Side-chain swaps in a nanobody directed at a 2Fe-2S cluster binding protein

The target was a 2Fe-2S iron-sulfur cluster binding domain-containing protein from Cytophagales.

Target sequence: MSIHRANITVTVLYEGREHVLRTYTHEYRSLMALIYDKLYVVNFGDCKGIGRCGTCHVRLPEDAEETLLIRSGNEPNTLGKMTGVLPTSRLSCHMPIDERLHALRVEIMQDEEPGLY

Starting nanobody, numbered sequentially rather than by an antibody scheme: QVQLVESGGGLVQPGGSLRLSCAASRSISDSYAVGWYRQAPGKERESVASHPYYSSPKYADSVKGRFTISRDNAKNTVYLQMNSLKPEDTAVYYCTTISRRTFETSWGQGTQVTVSS

Computed backbone of the complex, before any changes:
Amino acid sequence: MSIHRANITVTVLYEGREHVLRTYTHEYRSLMALIYDKLYVVNFGDCKGIGRCGTCHVRLPEDAEETLLIRSGNEPNTLGKMTGVLPTSRLSCHMPIDERLHALRVEIMQDEEPGLY
Amino acid sequence: QVQLVESGGGLVQPGGSLRLSCAASRSISDSYAVGWYRQAPGKERESVASHPYYSSPKYADSVKGRFTISRDNAKNTVYLQMNSLKPEDTAVYYCTTISRRTFETSWGQGTQVTVSS
């Protein structure tokens, strides 16, 4: 069965600025890899694979599809050791790029305190 | 939706100053990141200044030390103070807000700034 390829656009919010990233399914291993390649974010993804991947922390909007909020692997344990984690927080290294990400807006969470809405 | 109306643009000589204002149709408290973008003819729109939700303002390298973003939440107004203007600052300037909750971005219609002798 051939792999379905679909164009994916993700809008990344970083330092109060919008960055529109264009890719397609299976081009990058994860959302973290896409962000790392397309944007310069200090220390983003620096701790790849050591359980301190908190540098790839992103937040999804409150109205994100519920399936996008499901954490996988060691993600809950890593997030549980961090400060500033919100109900919609994810580690972008655990987010594969599939059609559910199309048109998603995400915020990079680095060194900033979470707030209440 | 937040509706935004910019004002304060105009023609100014190199080295001069202008202050742009952006009136918002509703409260733009700390639940909104605010920012300014500009677009020169034939160029892509670029971020000039941003004031993230919980951190200090950020600036494009080309305007650091010359431009200052500020906001007055009581007046629902965002400002861009532009000093030491150069011909390369000539552009349409757009005010933006980004909702902390939904990440929806609102844009104004823009105001023209022209810097020429």
């Amino acid at each position: 069965m051939s792999i379905h390829r679909a164009n994916i656009t993700v809008t990344v919010l970083y330092e109060g600025r919008e960055h529109v990233l264009r890719t397609y399914t299976h081009e990058y291993r994860s959302l973290m890899a896409l962000i790392y390649d397309k944007l310069y974010v200090v220390n983003f993804g620096d701790c790849k694979g050591i359980g301190r991947c908190g540098t790839c922390h992103v937040r999804l909007p409150e109205d994100a599809e519920e399936t996008l909020l499901i954490r996988s692997g060691n993600e809950p344990n890593t997030l549980g050791k961090m400060t500033g984690v919100l109900p919609t927080s994810r580690l972008s290294c655990h987010m594969p790029i599939d059609e559910r990400l199309h048109a998603l807006r995400v915020e990079i969470m680095q060194d900033e305190e979470p707030g209440l809405y | 939706q937040v509706q935004l109306v910019e004002s304060g643009g105009g023609l100014v000589q190199p080295g001069g100053s202008l202050r742009l204002s952006c009136a918002a149709s509703r409260s733009i408290s700390d639940s909104y990141a605010v920012g300014w973008y500009r677009q020169a003819p034939g160029k892509e729109r670029e971020s000039v200044a941003s004031h993230p939700y919980y951190s200090s303002p950020k600036y494009a390298d080309s305007v650091k030390g010359r431009f200052t973003i500020s906001r007055d939440n009581a007046k629902n107004t965002v400002y861009l103070q532009m000093n030491s203007l150069k011909p390369e600052d000539t552009a349409v300037y757009y005010c933006t807000t980004i909702s902390r909750r939904t990440f929806e971005t609102s844009w104004g219609q823009g105001t023209q700034v022209t810097v020429s002798s």

All structures and binding outcomes described here were computed predictions, and none was measured experimentally.

The first mutant, F103G in the binder's CDR3, was predicted to bind far more weakly than the starting design. Phe103 had packed against target Leu13, Arg59, Leu60, Pro61, Arg105, Val106 and Glu107, with a backbone hydrogen bond to Arg105. With glycine, the nanobody could not be placed reliably, which suggested that a side chain covering this patch helped to anchor it.

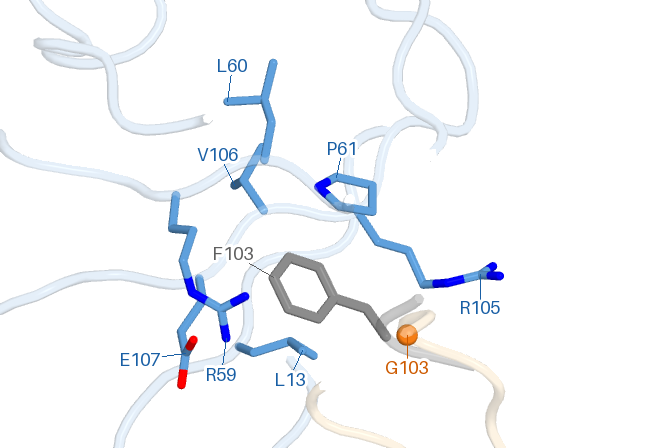
F103G overlaid on the earlier pose near target Leu13, Pro61 and Val106, with the old side chain gray, the new residue orange and target residues blue. These views use one predicted model apiece and draw its polar contacts as dashes; the text goes by what most predictions agree on, which may be fewer bonds.

The CDR2 swap P52G was expected to reduce affinity and was dropped. Pro52 had rested against target Glu15 and Gly16, and the mutant's binding mode was uncertain. Glycine probably both removed this packing and loosened a loop that proline had restrained.

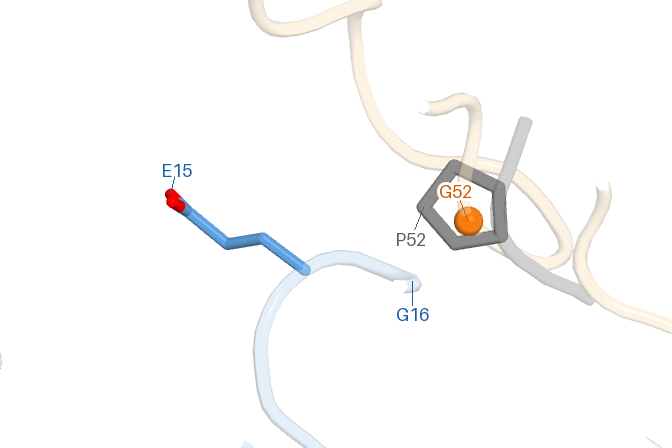
P52G beside target Glu15 and Gly16.

With E104K in CDR3, the nanobody was predicted to bind more tightly, and this mutant became the working design. Both glutamate and lysine only grazed target Arg105, and binder Thr105 lost its packing on target Glu18, so the contacts did not explain the gain. Shedding a negative charge near a site rich in acidic residues may have helped.

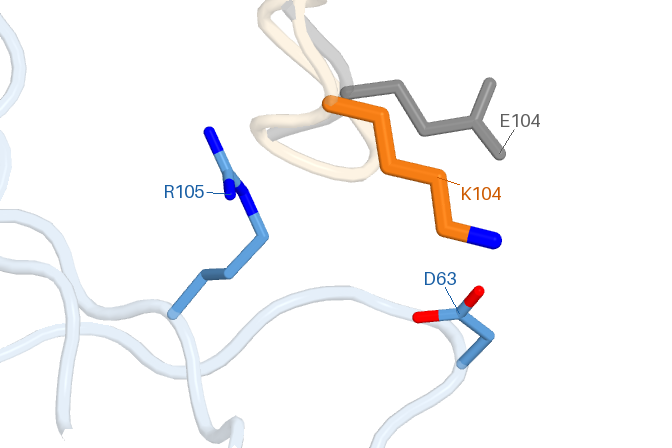
E104K with target Asp63 and Arg105.

A33P, in CDR1, was expected to reduce affinity sharply. Ala33 had lain against target Gly16, whereas the proline mutant found no dependable placement. Packing on a glycine means approaching the target's backbone closely, and proline may have crowded that spot or distorted the binder's own backbone.

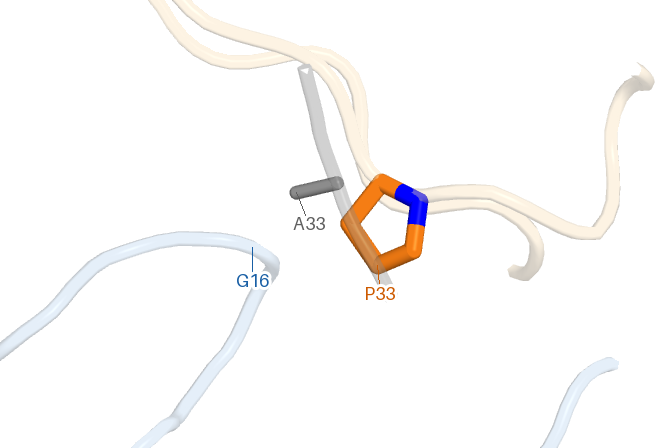
A33P next to target Gly16.

The next mutant combined A33K, P52I and F103L, and was predicted to bind much more weakly. In the working design, Ala33 and Pro52 had both packed on target Gly16, while Phe103 covered the patch around target Leu13 and Pro61. No trustworthy complex emerged, and this mutant alone could not show which swap was responsible.

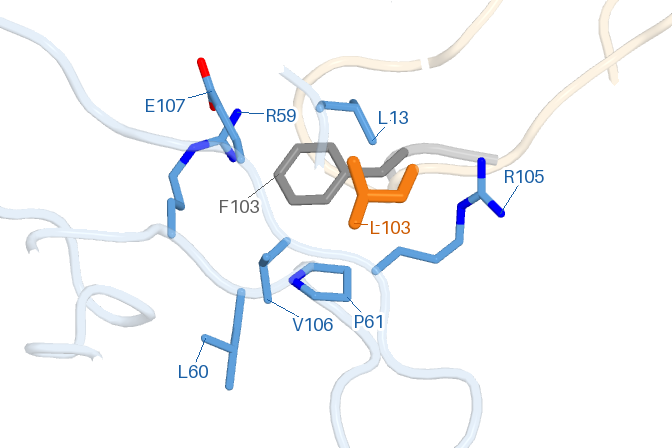
F103L from the combined mutant, overlaid on the earlier pose near target Leu13, Pro61 and Val106.

Made alone, F103L was expected to enhance affinity, and it joined E104K in the working design. Leu103 gave up the ring's contacts with target Arg59 and Leu60, but still packed on Leu13, Pro61, Arg105, Val106 and Glu107 and kept the backbone hydrogen bond to Arg105. A smaller aliphatic group apparently fitted these nonpolar side chains and the carbon stems of their charged neighbours more comfortably. The preceding loss therefore pointed to A33K, P52I or both.

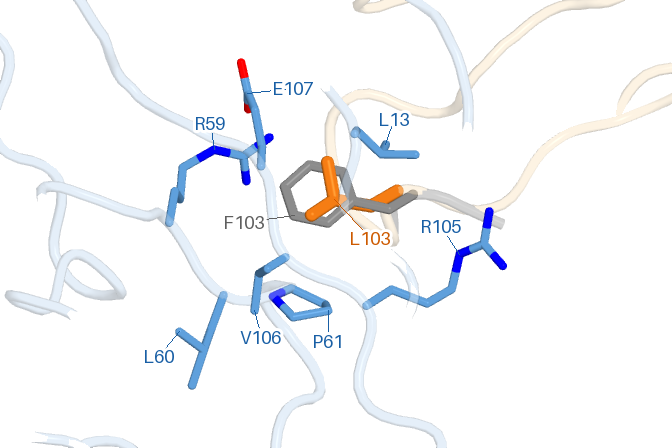
F103L among target Leu13, Arg59, Leu60, Pro61 and Arg105 to Glu107.

Together, S50G, K58R and I98S were expected to reduce affinity greatly. In CDR2, Ser50 had hydrogen-bonded to the backbone of target Glu15 and packed on Gly16, and Lys58 had leaned on Glu15. In CDR3, Ile98 had packed on target Leu13. The mutant's position on the target was unresolved. Losing the serine hydroxyl or the nonpolar isoleucine could each have been costly, but the swaps were not separated.

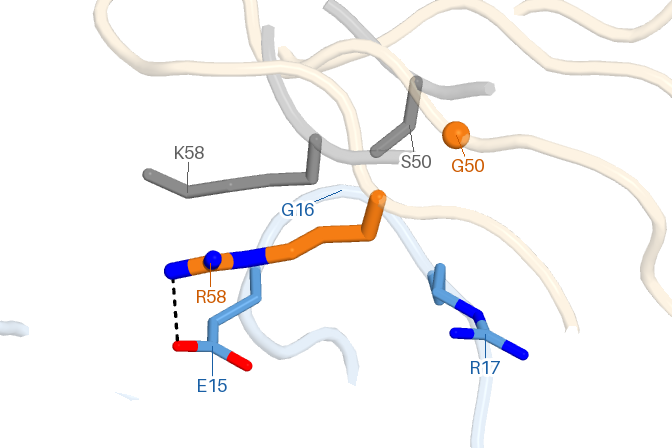
S50G and K58R beside target Glu15, Gly16 and Arg17.

The CDR3 mutant R100W was predicted to bind more weakly and was set aside. Arg100 had formed a salt bridge with target Glu107, although it also lay near the like charge of target Arg59. Tryptophan kept the backbone hydrogen bond to Arg59 and replaced both charge interactions with packing on target Arg59 and Leu86. This charged surface seemed to suit a flexible, basic side chain better than a bulky ring.

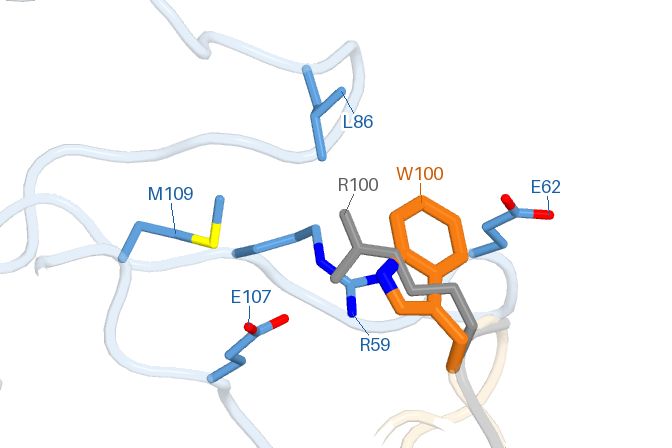
R100W with target Arg59, Leu86 and Glu107.

T105L, further along CDR3, was expected to reduce affinity. The hydrogen bond from binder Thr105 to target Glu18 gave way to simple packing, while binder Ser50 gained a hydrogen bond to the backbone of target Gly16. Leucine offers a carboxylate no polar partner, and the new bond elsewhere apparently did not compensate.

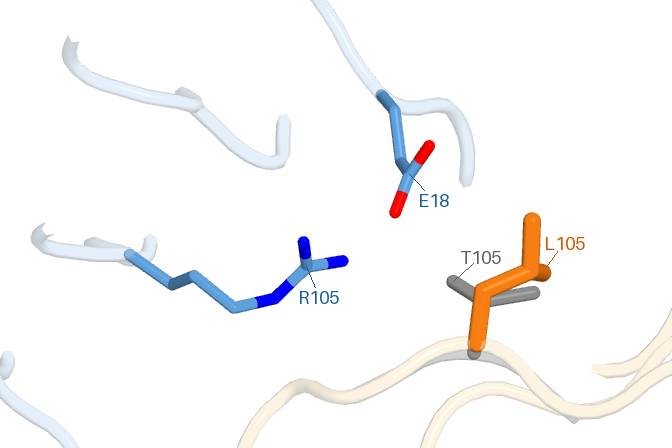
T105L near target Glu18 and Arg105.

A mutant carrying Y32L, R100K and K104N was predicted to bind more tightly, and all three swaps passed into the working design. In CDR1, Leu32 packed on target Glu107 as tyrosine had. Lys100 kept the backbone hydrogen bond to target Arg59, losing both the close approach to that residue's charge and the salt bridge with Glu107. Asn104, like the lysine before it, only brushed target Arg105. Relief of repulsion was a plausible contribution, although no single swap could be credited.

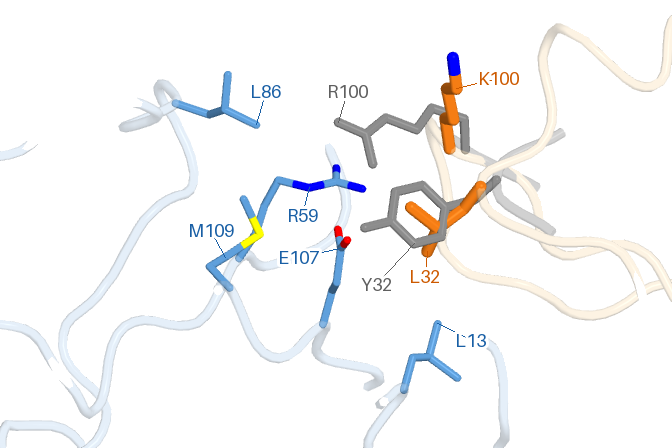
Y32L and R100K with target Leu13, Arg59 and Glu107.

The combination of S50L, S55T and T105K was predicted to bind far more weakly. Leu50 still packed on target Gly16 but lacked serine's hydrogen bond to the Glu15 backbone. Thr55 packed on target Pro114, where serine had only skimmed Glu113 and Gly115. Lys105 traded threonine's hydrogen bonds to target Glu18 and Arg105 for packing and a salt bridge with Glu18. The nanobody also shifted, so that its Ala33 and Ser47 left target Gly16 and Arg17, and its Tyr37 lost a hydrogen bond to the Glu18 backbone. Whichever swap caused the shift, the new contacts seemed a poor exchange for that close fit.

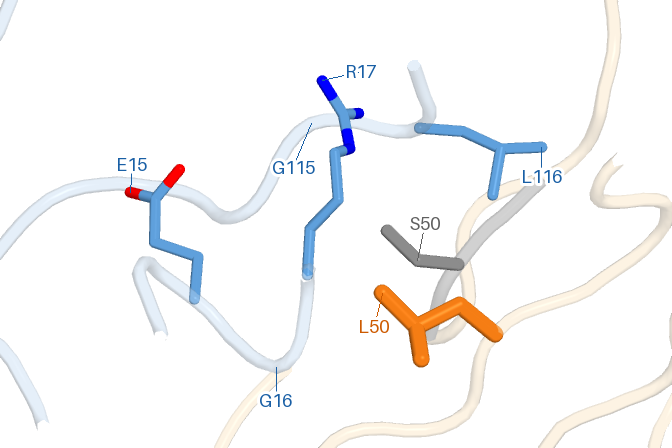
S50L near target Glu15 to Arg17, Gly115 and Leu116.

S55I, in CDR2, was expected to leave affinity essentially unchanged and was not retained. Ser55 had made glancing contact with target Glu113 and Gly115, and isoleucine was similarly marginal against Glu15 and Glu112. The position probably lay too near the rim for added nonpolar surface to matter.

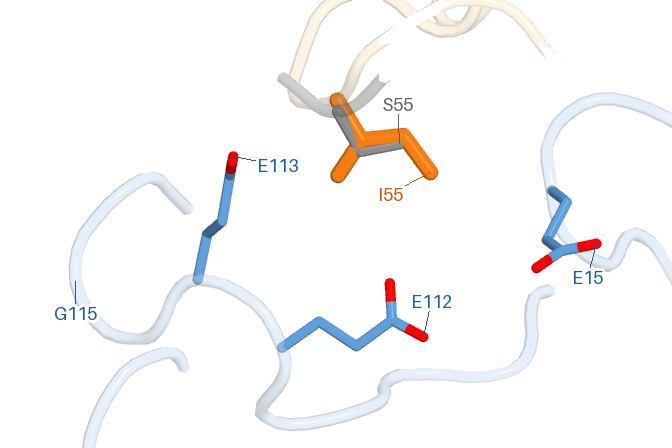
S55I with target Glu15, Glu112, Glu113 and Gly115.

The swap L103V was expected to reduce affinity severely. Leu103 had spanned target Leu13, Pro61 and Arg105 to Glu107, but the valine mutant settled into no convincing orientation. Shorter and branched closer to the backbone, valine probably could not reach the surface that leucine and phenylalanine covered, in keeping with the glycine result.

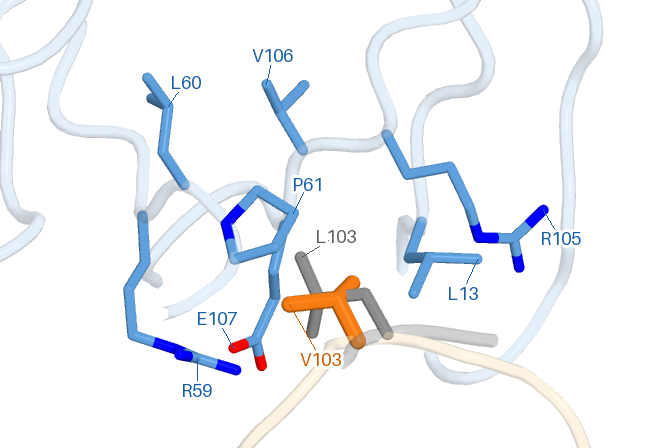
L103V facing target Leu13, Pro61 and Arg105 to Glu107.

With A33E, R101K and T102N, the nanobody was predicted to bind much more weakly. Binder Ala33 had packed on target Gly16, Arg101 had held target Glu62 through packing and a hydrogen bond between backbones, and Thr102 had scarcely reached target Pro61 and Asp63. The new contacts could not be assigned with confidence. A larger, charged residue against Gly16 was a reasonable suspect, but the CDR3 swaps could not be excluded.

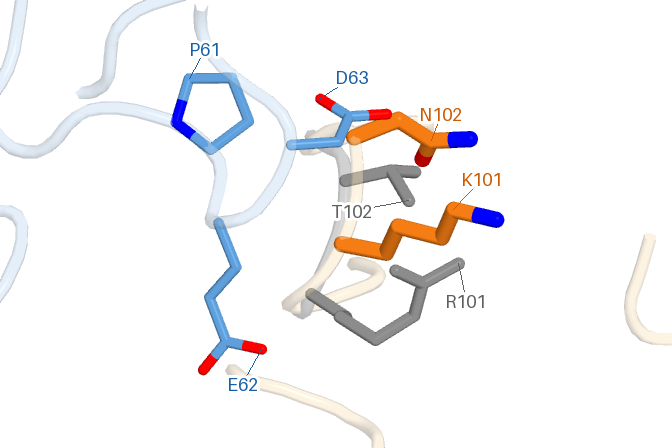
R101K and T102N beside target Pro61, Glu62 and Asp63.

Y59I, I98F and N104D were jointly expected to reduce affinity by a wide margin. The binder moved on the target, and Ile59 made no lasting contact where the Tyr59 backbone had hydrogen-bonded to target Arg17. Phe98 kept isoleucine's packing on target Leu13 but not on Gly16, and Asp104 remained at the fringe of target Arg105. The bulkier ring or the restored negative charge may have contributed, although neither was tested alone.

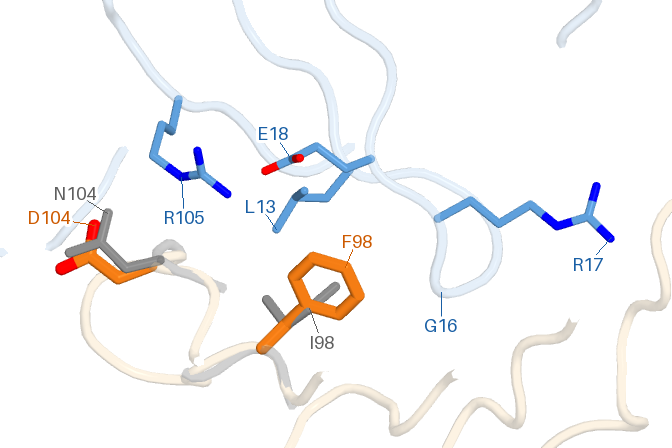
I98F and N104D with target Leu13, Gly16 and Arg105.

The mutant bearing A33Y, S50K and L103M was predicted to bind far more weakly. It altered binder Ala33 and Ser50, which had sat against target Gly16 with serine bonded to the Glu15 backbone, as well as Leu103 on the nonpolar patch. No well-defined complex resulted. Crowding around Gly16 by large side chains was a likely cause, and the effect of methionine itself remained unknown.

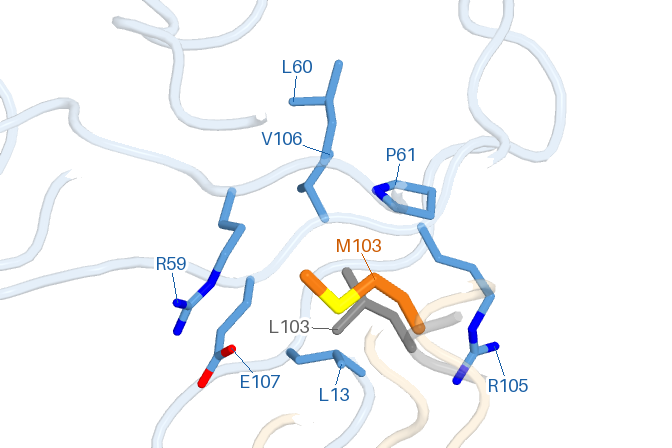
L103M near target Leu13, Pro61 and Val106.

The best design overall thus carried Y32L, R100K, F103L and E104N, the last reached by way of lysine. It was predicted to bind far more tightly than the starting nanobody, with moderate confidence in the modelled interface.

Final sequence: QVQLVESGGGLVQPGGSLRLSCAASRSISDSLAVGWYRQAPGKERESVASHPYYSSPKYADSVKGRFTISRDNAKNTVYLQMNSLKPEDTAVYYCTTISKRTLNTSWGQGTQVTVSS

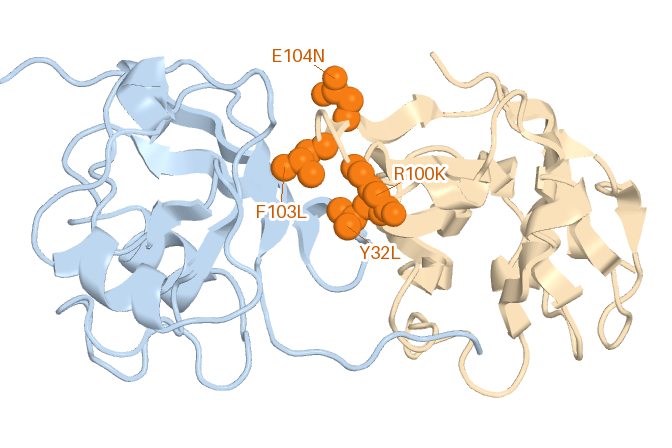
The final complex, with the target pale blue, the binder pale orange and side chains that differ from the start as orange spheres.

Taken together, the predictions favored a binder that held two regions of the target. On the patch formed by target Leu13, Pro61 and Arg105 to Glu107, binder position 103 needed a hydrophobic side chain of sufficient reach: leucine did best, phenylalanine served, and valine and glycine fared very poorly. Binder Leu32 and Ile98 added nonpolar packing, while the backbones of Lys100 and Arg101 bonded to target Arg59 and Glu62.

Along target Glu15 to Glu18, the predictions favored compact side chains and hydrogen bonds. Single swaps supported keeping binder Ala33, Pro52 and the hydroxyl-bearing Thr105, whereas the case for Ser50 rested on its contacts and on combined mutants. Binder Tyr37, Ser47, Lys58 and Tyr59 completed this face. The choices to avoid were proline at binder position 33, glycine at 52, tryptophan at 100, glutamate at 104 and leucine at 105, and, less certainly, any bulky side chain facing target Gly16.